The surface this nanobody covers on its target, a crystallin from Actinomycetes, is made mostly of loops and helices. Aromatic and aliphatic side chains lie there among charged ones.

Target sequence, possibly a single domain of the protein: MTGRRAATTLWRPTGPTELALVRELDWRAWPPRLPEQPIFYPVLNEDYAVRIARDWNVKHDGAGYVTRFDVDTEFLSRYPVRQAGGRTILELWVPAEELDEFNAHIVGEIQVVHEFP

Starting nanobody: QLQLVESGGGLVQAGGSMRLSCAASGTIDDYVVGWHRQAPGKQRELVAKIFDDLPSYDDSVKGRFTISRDNTKNTVYLQMNSLKVEDTAVYYCAAHLYGNRMSSSAKYYWGQGTQVTVSS

The two are predicted to dock like this:
């Protein structure tokens, strides 16, 4: 009999530079934030991540990607879900100093699920 | 480079209202603009942000604070109602393109801050 911890699916829109760093981290972790970036923003809706990747990352980074990853649900309970506009526009605010601990609770690999040229 | 100037802070009694403004030196249409606050001895924390027309709030201010933007004036506002003594802080405006760690477009711009003091 196998025991499984519950996992919550999150998405993150990203550009080519961050994705390359995720690849260098074996698809298991998000890279540290730059010094002036106090918040890491995973989102709880794939369509929200698609909108950001398609409309913002393509425009400003030259390409956009939507990634998908799972995180231990119990660990995530420390982060209140934040509604950004509509009811399906949901995100978490992970302080940059907590990102190493957040990464340690990622289950499996970070996967690219959409790509926008 | 984008410059941000906050205004509207001051002294207000608990239960009162105050509106902060963040005027940008250029277009902010593509920016995420947020208000952070820092109370004495505490870390700076994000309390509200607006991305496109999508506001988000920290739970401690939800229902009391409203963030809005006027792109014709390159200005973002924070309307603060039902103010509490614990809202006392220096409030900073920040702007960034919705961003990835290593993108050249991921630069953060910060204002100098404006003091909000809520007295009981």
């Amino acid at each position: 009999m196998t025991g499984r911890r519950a996992a919550t699916t999150l998405w993150r829109p990203t550009g080519p530079t961050e994705l390359a760093l995720v690849r260098e981290l074996d698809w298991r972790a998000w890279p540290p934030r730059l010094p002036e970036q106090p918040i890491f923003y995973p989102v709880l809706n794939e369509d929200y991540a698609v909108r950001i990747a398609r409309d913002w990352n393509v425009k400003h980074d030259g390409a956009g990607y939507v990634t998908r990853f799972d995180v231990d649900t119990e660990f995530l309970s420390r982060y209140p879900v934040r509604q950004a506009g509509g009811r399906t526009i949901l995100e978490l605010w992970v302080p940059a100093e907590e990102l190493d601990e957040f990464n340690a609770h990622i289950v499996g690999e970070i996967q690219v699920v959409h790509e926008f040229p | 480079q984008l410059q941000l100037v906050e205004s509207g802070g001051g002294l207000v009694q608990a239960g009162g209202s105050m509106r902060l403004s963040c005027a940008a030196s250029g277009t902010i249409d593509d920016y995420v603009v947020g208000w952070h606050r820092q109370a004495p001895g505490k870390q700076r924390e994000l309390v509200a942000k607006i991305f496109d027309d999508l506001p988000s709030y920290d739970d401690s201010v939800k229902g009391r604070f409203t963030i809005s933007r006027d792109n014709t004036k390159n200005t973002v506002y924070l309307q603060m109602n039902s103010l509490k003594v614990e809202d006392t802080a220096v409030y900073y405006c920040a702007a960034h393109l919705y961003g990835n760690r290593m993108s050249s477009s991921a630069k953060y711009y910060w204002g100098q801050g404006t003091q909000v003091t809520v007295s009981s």

Every structure and every effect on binding described here was computed, and none was measured. Residues are numbered sequentially along each chain, without an antibody numbering scheme. Each round made a mutation in the best design so far, beginning with a nanobody that could not be placed reliably on the target.

## Round 1: D52T

D52T, in the binder's CDR2 loop, was predicted to weaken binding. It exchanged a negative charge for a neutral, branched side chain. Neither version had a dependable position on the target, so no particular contact could be blamed.

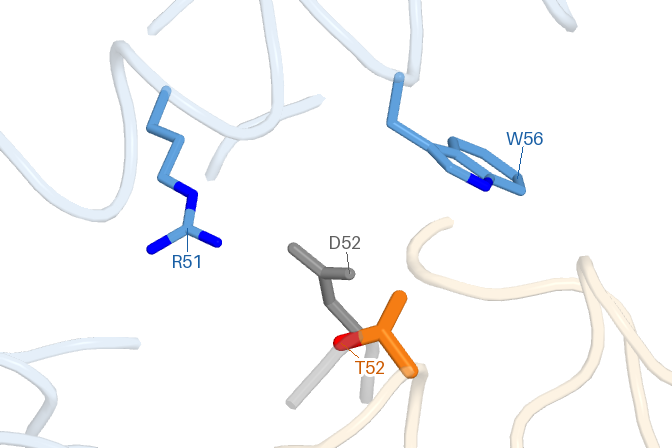
D52T is shown with the old side chain in gray, the new one in orange, and target residues R51 and W56 in blue. The close-ups each come from a single predicted structure, whose polar contacts are dashed; the discussion ignores those that don't recur across predictions.

## Round 2: S56K

S56K, also in CDR2, scored below the starting design. A small hydroxyl group gave way to a long, positively charged side chain, but the complex remained too uncertain to show why that was unfavorable.

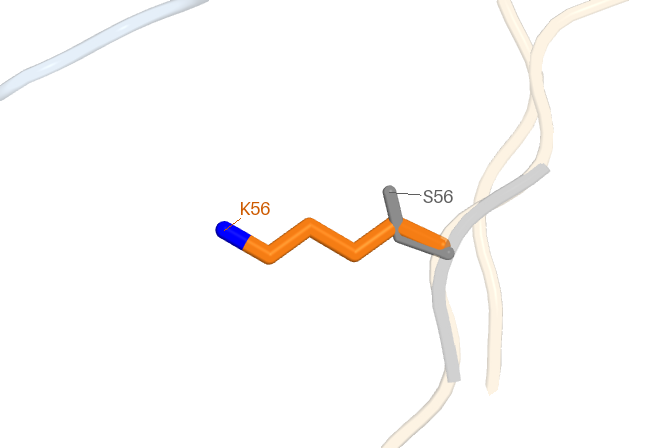
S56K is shown with the old binder overlaid on the new pose and no target residue near enough to draw.

## Round 3: Y108K

In CDR3, Y108K was expected to hurt binding. Losing the aromatic ring or adding a charge could have been responsible, though there were no trustworthy contacts to test either idea.

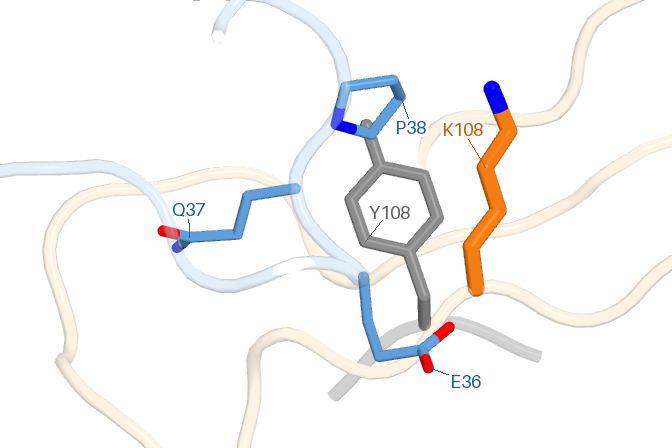
Y108K is shown beside target residues E36, Q37 and P38.

## Round 4: G99E

G99E left predicted binding essentially unchanged. Replacing this CDR3 glycine added a negative charge and would tend to restrict the backbone, yet the binder's placement stayed unresolved. Glycine was retained.

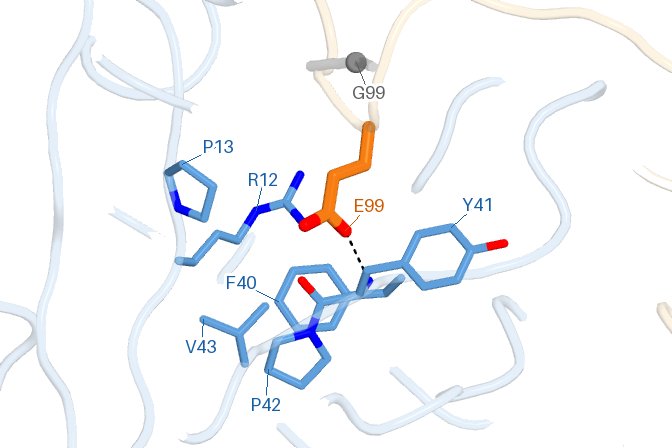
G99E is shown with target residues R12, P13 and F40 through V43.

## Round 5: D29R

With D29R, a charge reversal in CDR1, the modelled interaction got weaker. The structures before and after were too doubtful to offer an explanation.

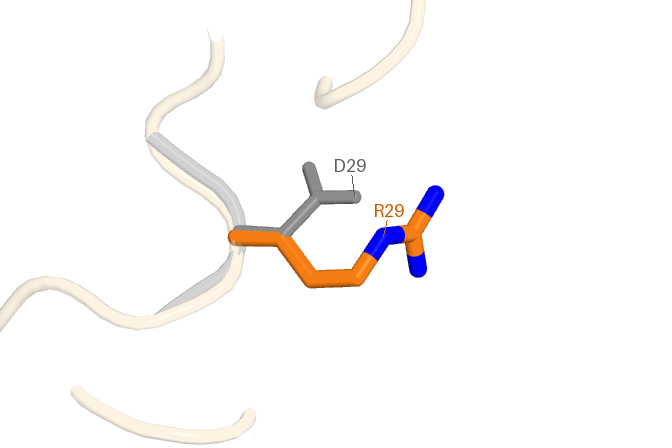
D29R is shown with the old binder superimposed on the new pose and no target residue within drawing range.

## Round 6: Y108F

Y108F scored about level with the start. It kept the ring and removed only the hydroxyl, hinting that the ring mattered more, although neither complex was reliable. The starting sequence remained the best design so far.

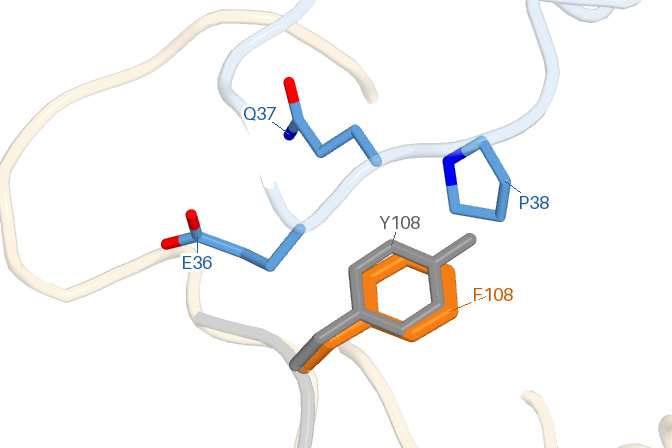
Y108F is shown next to target residues E36, Q37 and P38.

## Round 7: S56A

The S56A variant was predicted to bind far more tightly and became the best design so far. The nanobody now took up a well-defined position, with its A56 resting against target residues A84 and W93.

Alanine is serine without the hydroxyl, a group that is costly to bury unless it finds a hydrogen-bond partner. A small nonpolar side chain probably suited this patch, which would also fit the poor showing of lysine.

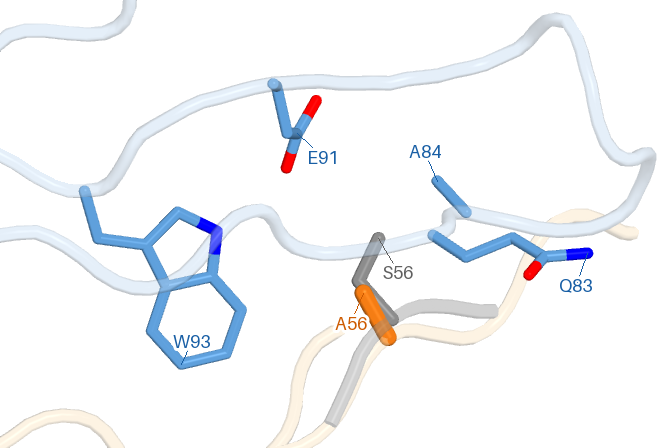
S56A is shown among target residues Q83, A84, E91 and W93.

## Round 8: D30G

D30G, in CDR1, reduced predicted binding and was dropped. The aspartate had formed a salt bridge with target K59 and had both touched and hydrogen-bonded to target H60. Glycine kept no consistent contact.

The binder also shifted, gaining contacts through its Y57, N100 and R101, while its L46 and K49 left target Y41 and its F51 left target W56. The aspartate seems to have helped hold the whole arrangement in place.

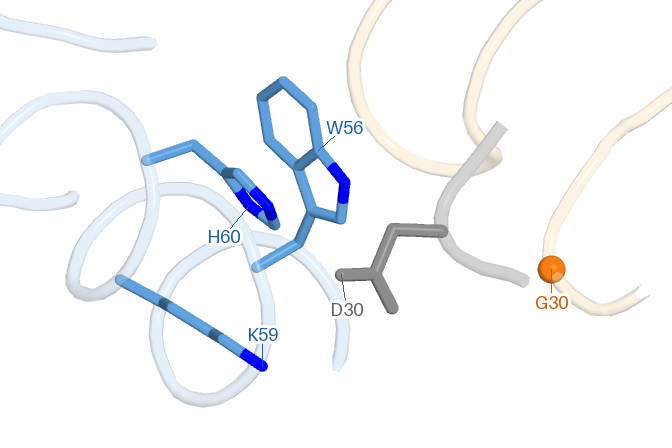
D30G is shown with target residues W56, K59 and H60.

## Round 9: K49F

K49F, in CDR2, made the modelled interaction much weaker, and the binder's position became uncertain again. The lysine had lain against target Y41 and W93 while forming a salt bridge with target E91. Its flexible hydrocarbon stem and charged tip could serve both purposes, whereas phenylalanine could not pair with the acid and may have been too bulky. Lysine stayed.

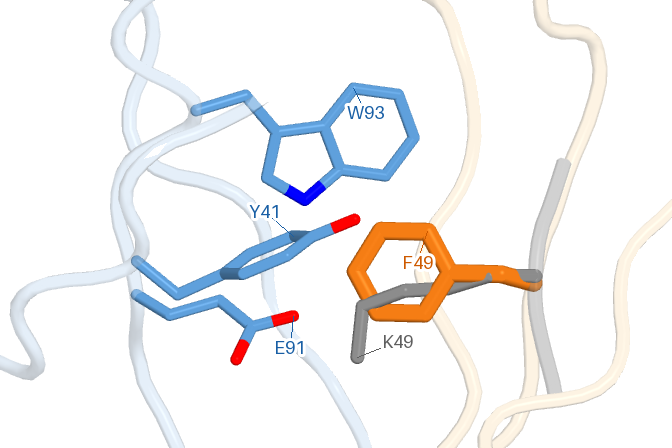
K49F is shown with target residues Y41, E91 and W93.

## Round 10: Y108N

Y108N scored below the best design so far. Tyrosine had covered target loop residues E36, Q37 and P38, but the shorter asparagine no longer reached P38. Aromatic rings often stack well on proline, and that loss plausibly outweighed new contacts made by binder F51 and Y98.

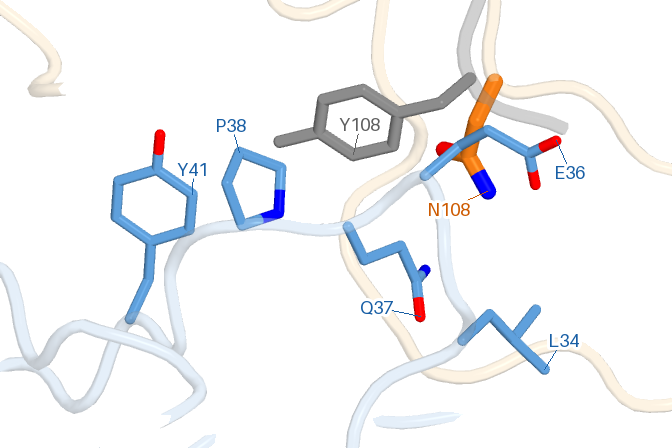
Y108N is shown with target residues L34, E36, Q37, P38 and Y41.

## Round 11: Y108R

With Y108R, the nanobody was predicted to bind far more weakly. Tyrosine's contacts with target E36, Q37 and P38 gave way to a complex with no dependable arrangement. Arginine might look like a partner for that glutamate, but it apparently could not substitute for the ring, echoing the lysine result.

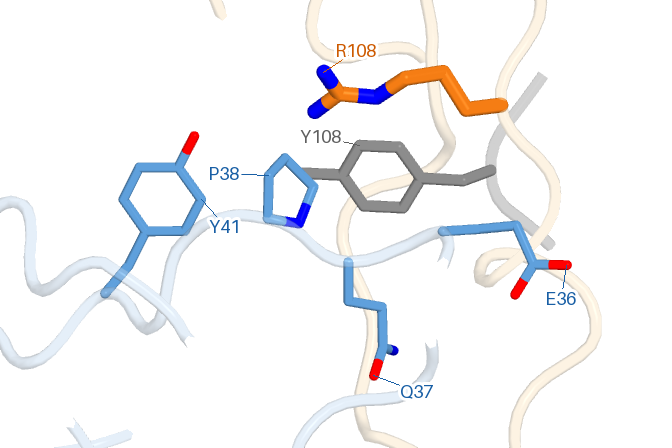
Y108R is shown with target residues E36, Q37, P38 and Y41.

## Round 12: R101W

R101W, in CDR3, improved predicted binding and was carried forward with S56A. The arginine had touched target E18 and R33, with its positive charge close to those of target R12 and R33. Tryptophan still touched E18 and R33 and also reached target L21, P31 and L34.

Relief of charge repulsion and broader nonpolar contact probably both contributed. Elsewhere, binder F51 and D52 gained contacts with target I52 and W56 respectively, while binder H36 lost target P38 and binder M102 lost target L34.

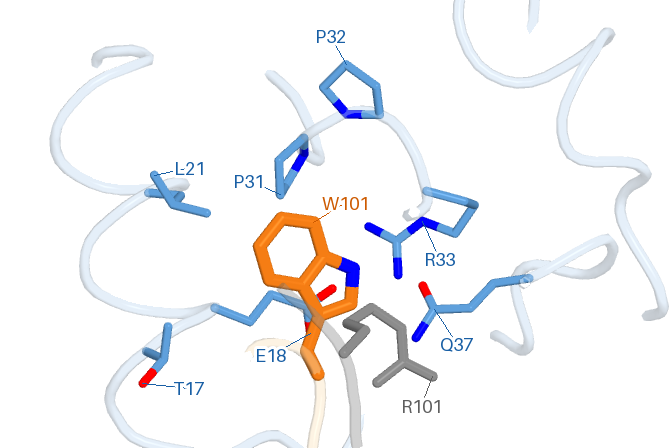
R101W is shown amid target residues including E18, L21, P31 and R33.

## Round 13: L97Y

L97Y, in CDR3, was expected to hurt binding and was not kept. Leucine and tyrosine both leaned on target H60, so the larger side chain found no new partner. The contacts did not explain the decline.

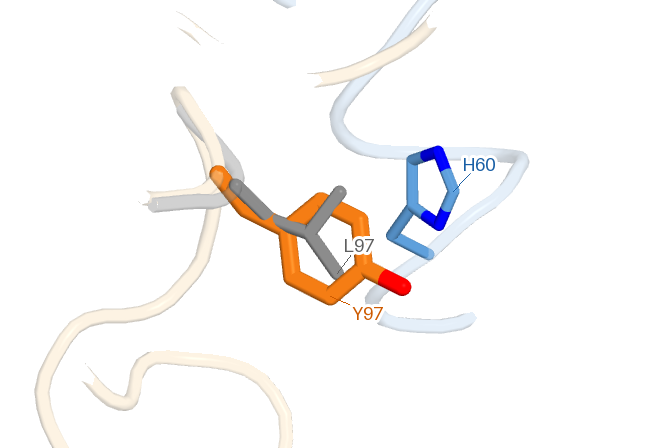
L97Y is shown beside target residue H60.

## Round 14: Y108H

Y108H sharply reduced predicted binding. Like asparagine, histidine kept target E36 and Q37 but lost P38, and a new hydrogen bond from binder W110 to target E36 did not compensate. A smaller, more polar ring seemed a poor substitute for tyrosine, though the contacts alone did not account for so large a drop.

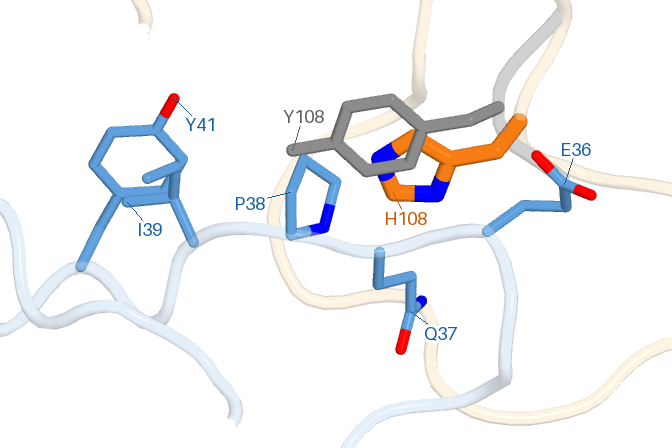
Y108H is shown with target residues E36 through I39 and Y41.

## Round 15: M102W

M102W, in CDR3, made no appreciable difference to the modelled interaction, so methionine stayed. Methionine had touched target T17 and L21, and tryptophan added target E18, P31, R33 and L34, alongside gains elsewhere. Binder W101 had already reached those same residues, so the extra coverage may have been redundant.

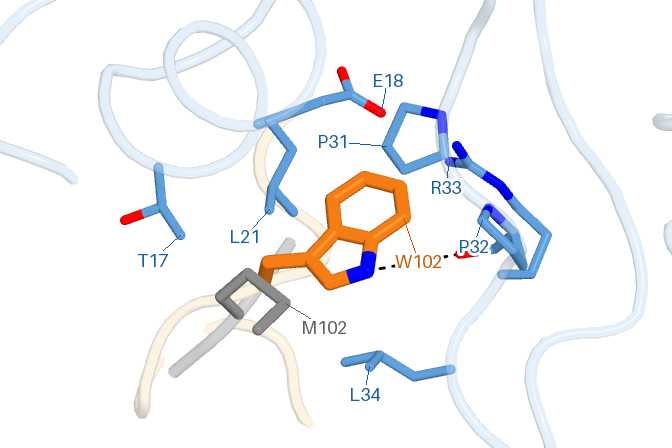
M102W is shown with target residues T17, E18, L21 and P31 through L34.

## Round 16: Y98P

Y98P, in CDR3, strengthened the modelled interaction and joined S56A and R101W in the best design so far. Tyrosine had contacted target Y41 and I52, whereas proline sat against target I52 and W56. Its compact ring may have fitted this hydrophobic helix face better, or stiffened CDR3 in a useful shape.

Other contacts moved too. The backbone of binder D30 gained a hydrogen bond to target W56, binder F51 reached target Y48, and binder M102 traded target T17 for L34. Binder N100 lost a hydrogen bond to target D61.

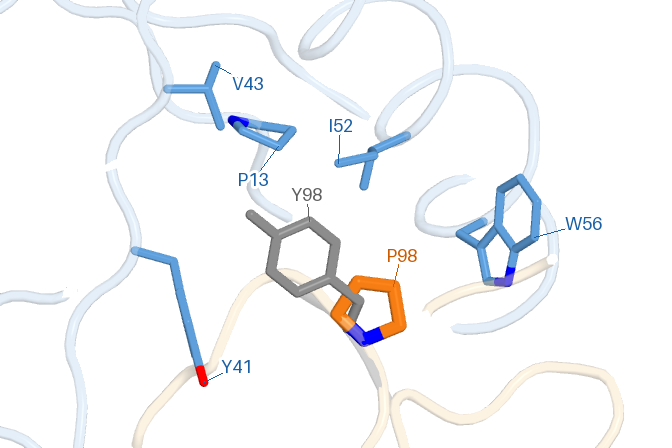
Y98P is shown with target residues P13, Y41, V43, I52 and W56.

## Round 17: L54N

L54N, in CDR2, scored about the same as the best design so far and was not adopted. Asparagine kept leucine's contacts with target A84 and G85 but lost I89. Other losses, including the backbone hydrogen bond between binder P55 and target G85, may have been offset by gains such as binder H96 meeting target Y41.

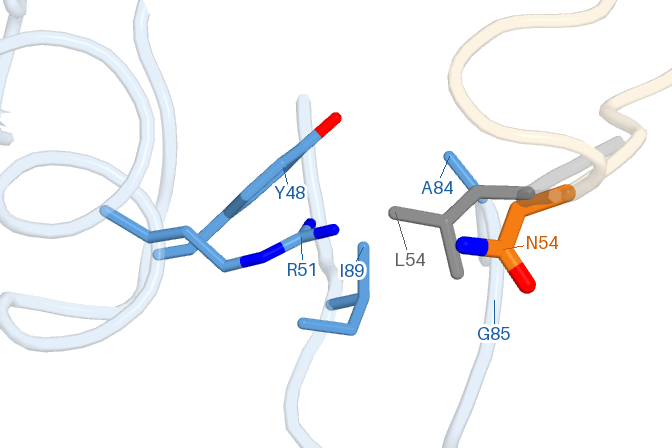
L54N is shown with target residues Y48, R51, A84, G85 and I89.

## The final design

The best design overall carried S56A, Y98P and R101W. It was predicted to bind far more tightly than the start, with a confidently modelled interface.

Final sequence: QLQLVESGGGLVQAGGSMRLSCAASGTIDDYVVGWHRQAPGKQRELVAKIFDDLPAYDDSVKGRFTISRDNTKNTVYLQMNSLKVEDTAVYYCAAHLPGNWMSSSAKYYWGQGTQVTVSS

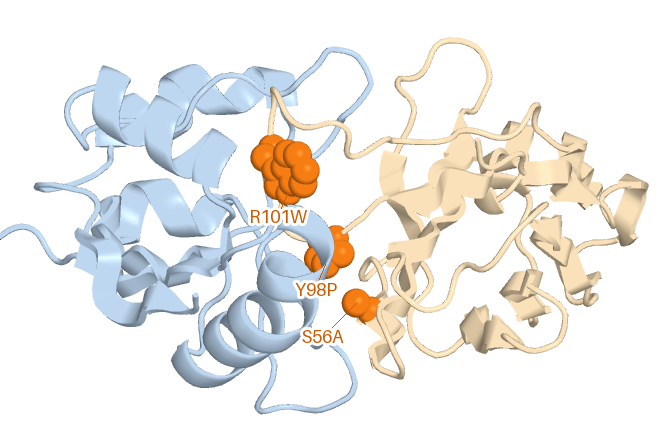
The whole final complex is shown with the target in pale blue, the binder in pale orange, and side chains that differ from the start as orange spheres.

## What this target wants from a binder

The predictions favored nonpolar side chains sized to their sites. Alanine at binder position 56 suited the patch at target A84, and proline at binder position 98 suited target I52 and W56. Tryptophan was preferred to arginine at binder position 101, although in the final model it touched target E18 and made a backbone hydrogen bond to target Q37, leaving binder M102 to cover target L21 and P31 through L34. Binder position 108 favored tyrosine against target E36 through P38, with phenylalanine a tentative alternative.

Charge pairing accompanied this packing. Mutations supported keeping an acid at binder position 30, facing target K59 and H60, and lysine at binder position 49, facing target E91. The final model also paired binder D52 and D53 with target R51, which may explain the D52T result, and binder D58 with target R82. Binder L46, F51 and W110 supplied further hydrophobic contact but were never varied.

The predictions argued against removing the binder's charges at 30, 49 or 52, placing positive charges at 29, 56, 101 or 108, enlarging L97 to tyrosine, or shrinking Y108 to a polar residue. They favored matching the size and charge of each site over simply touching more of the target.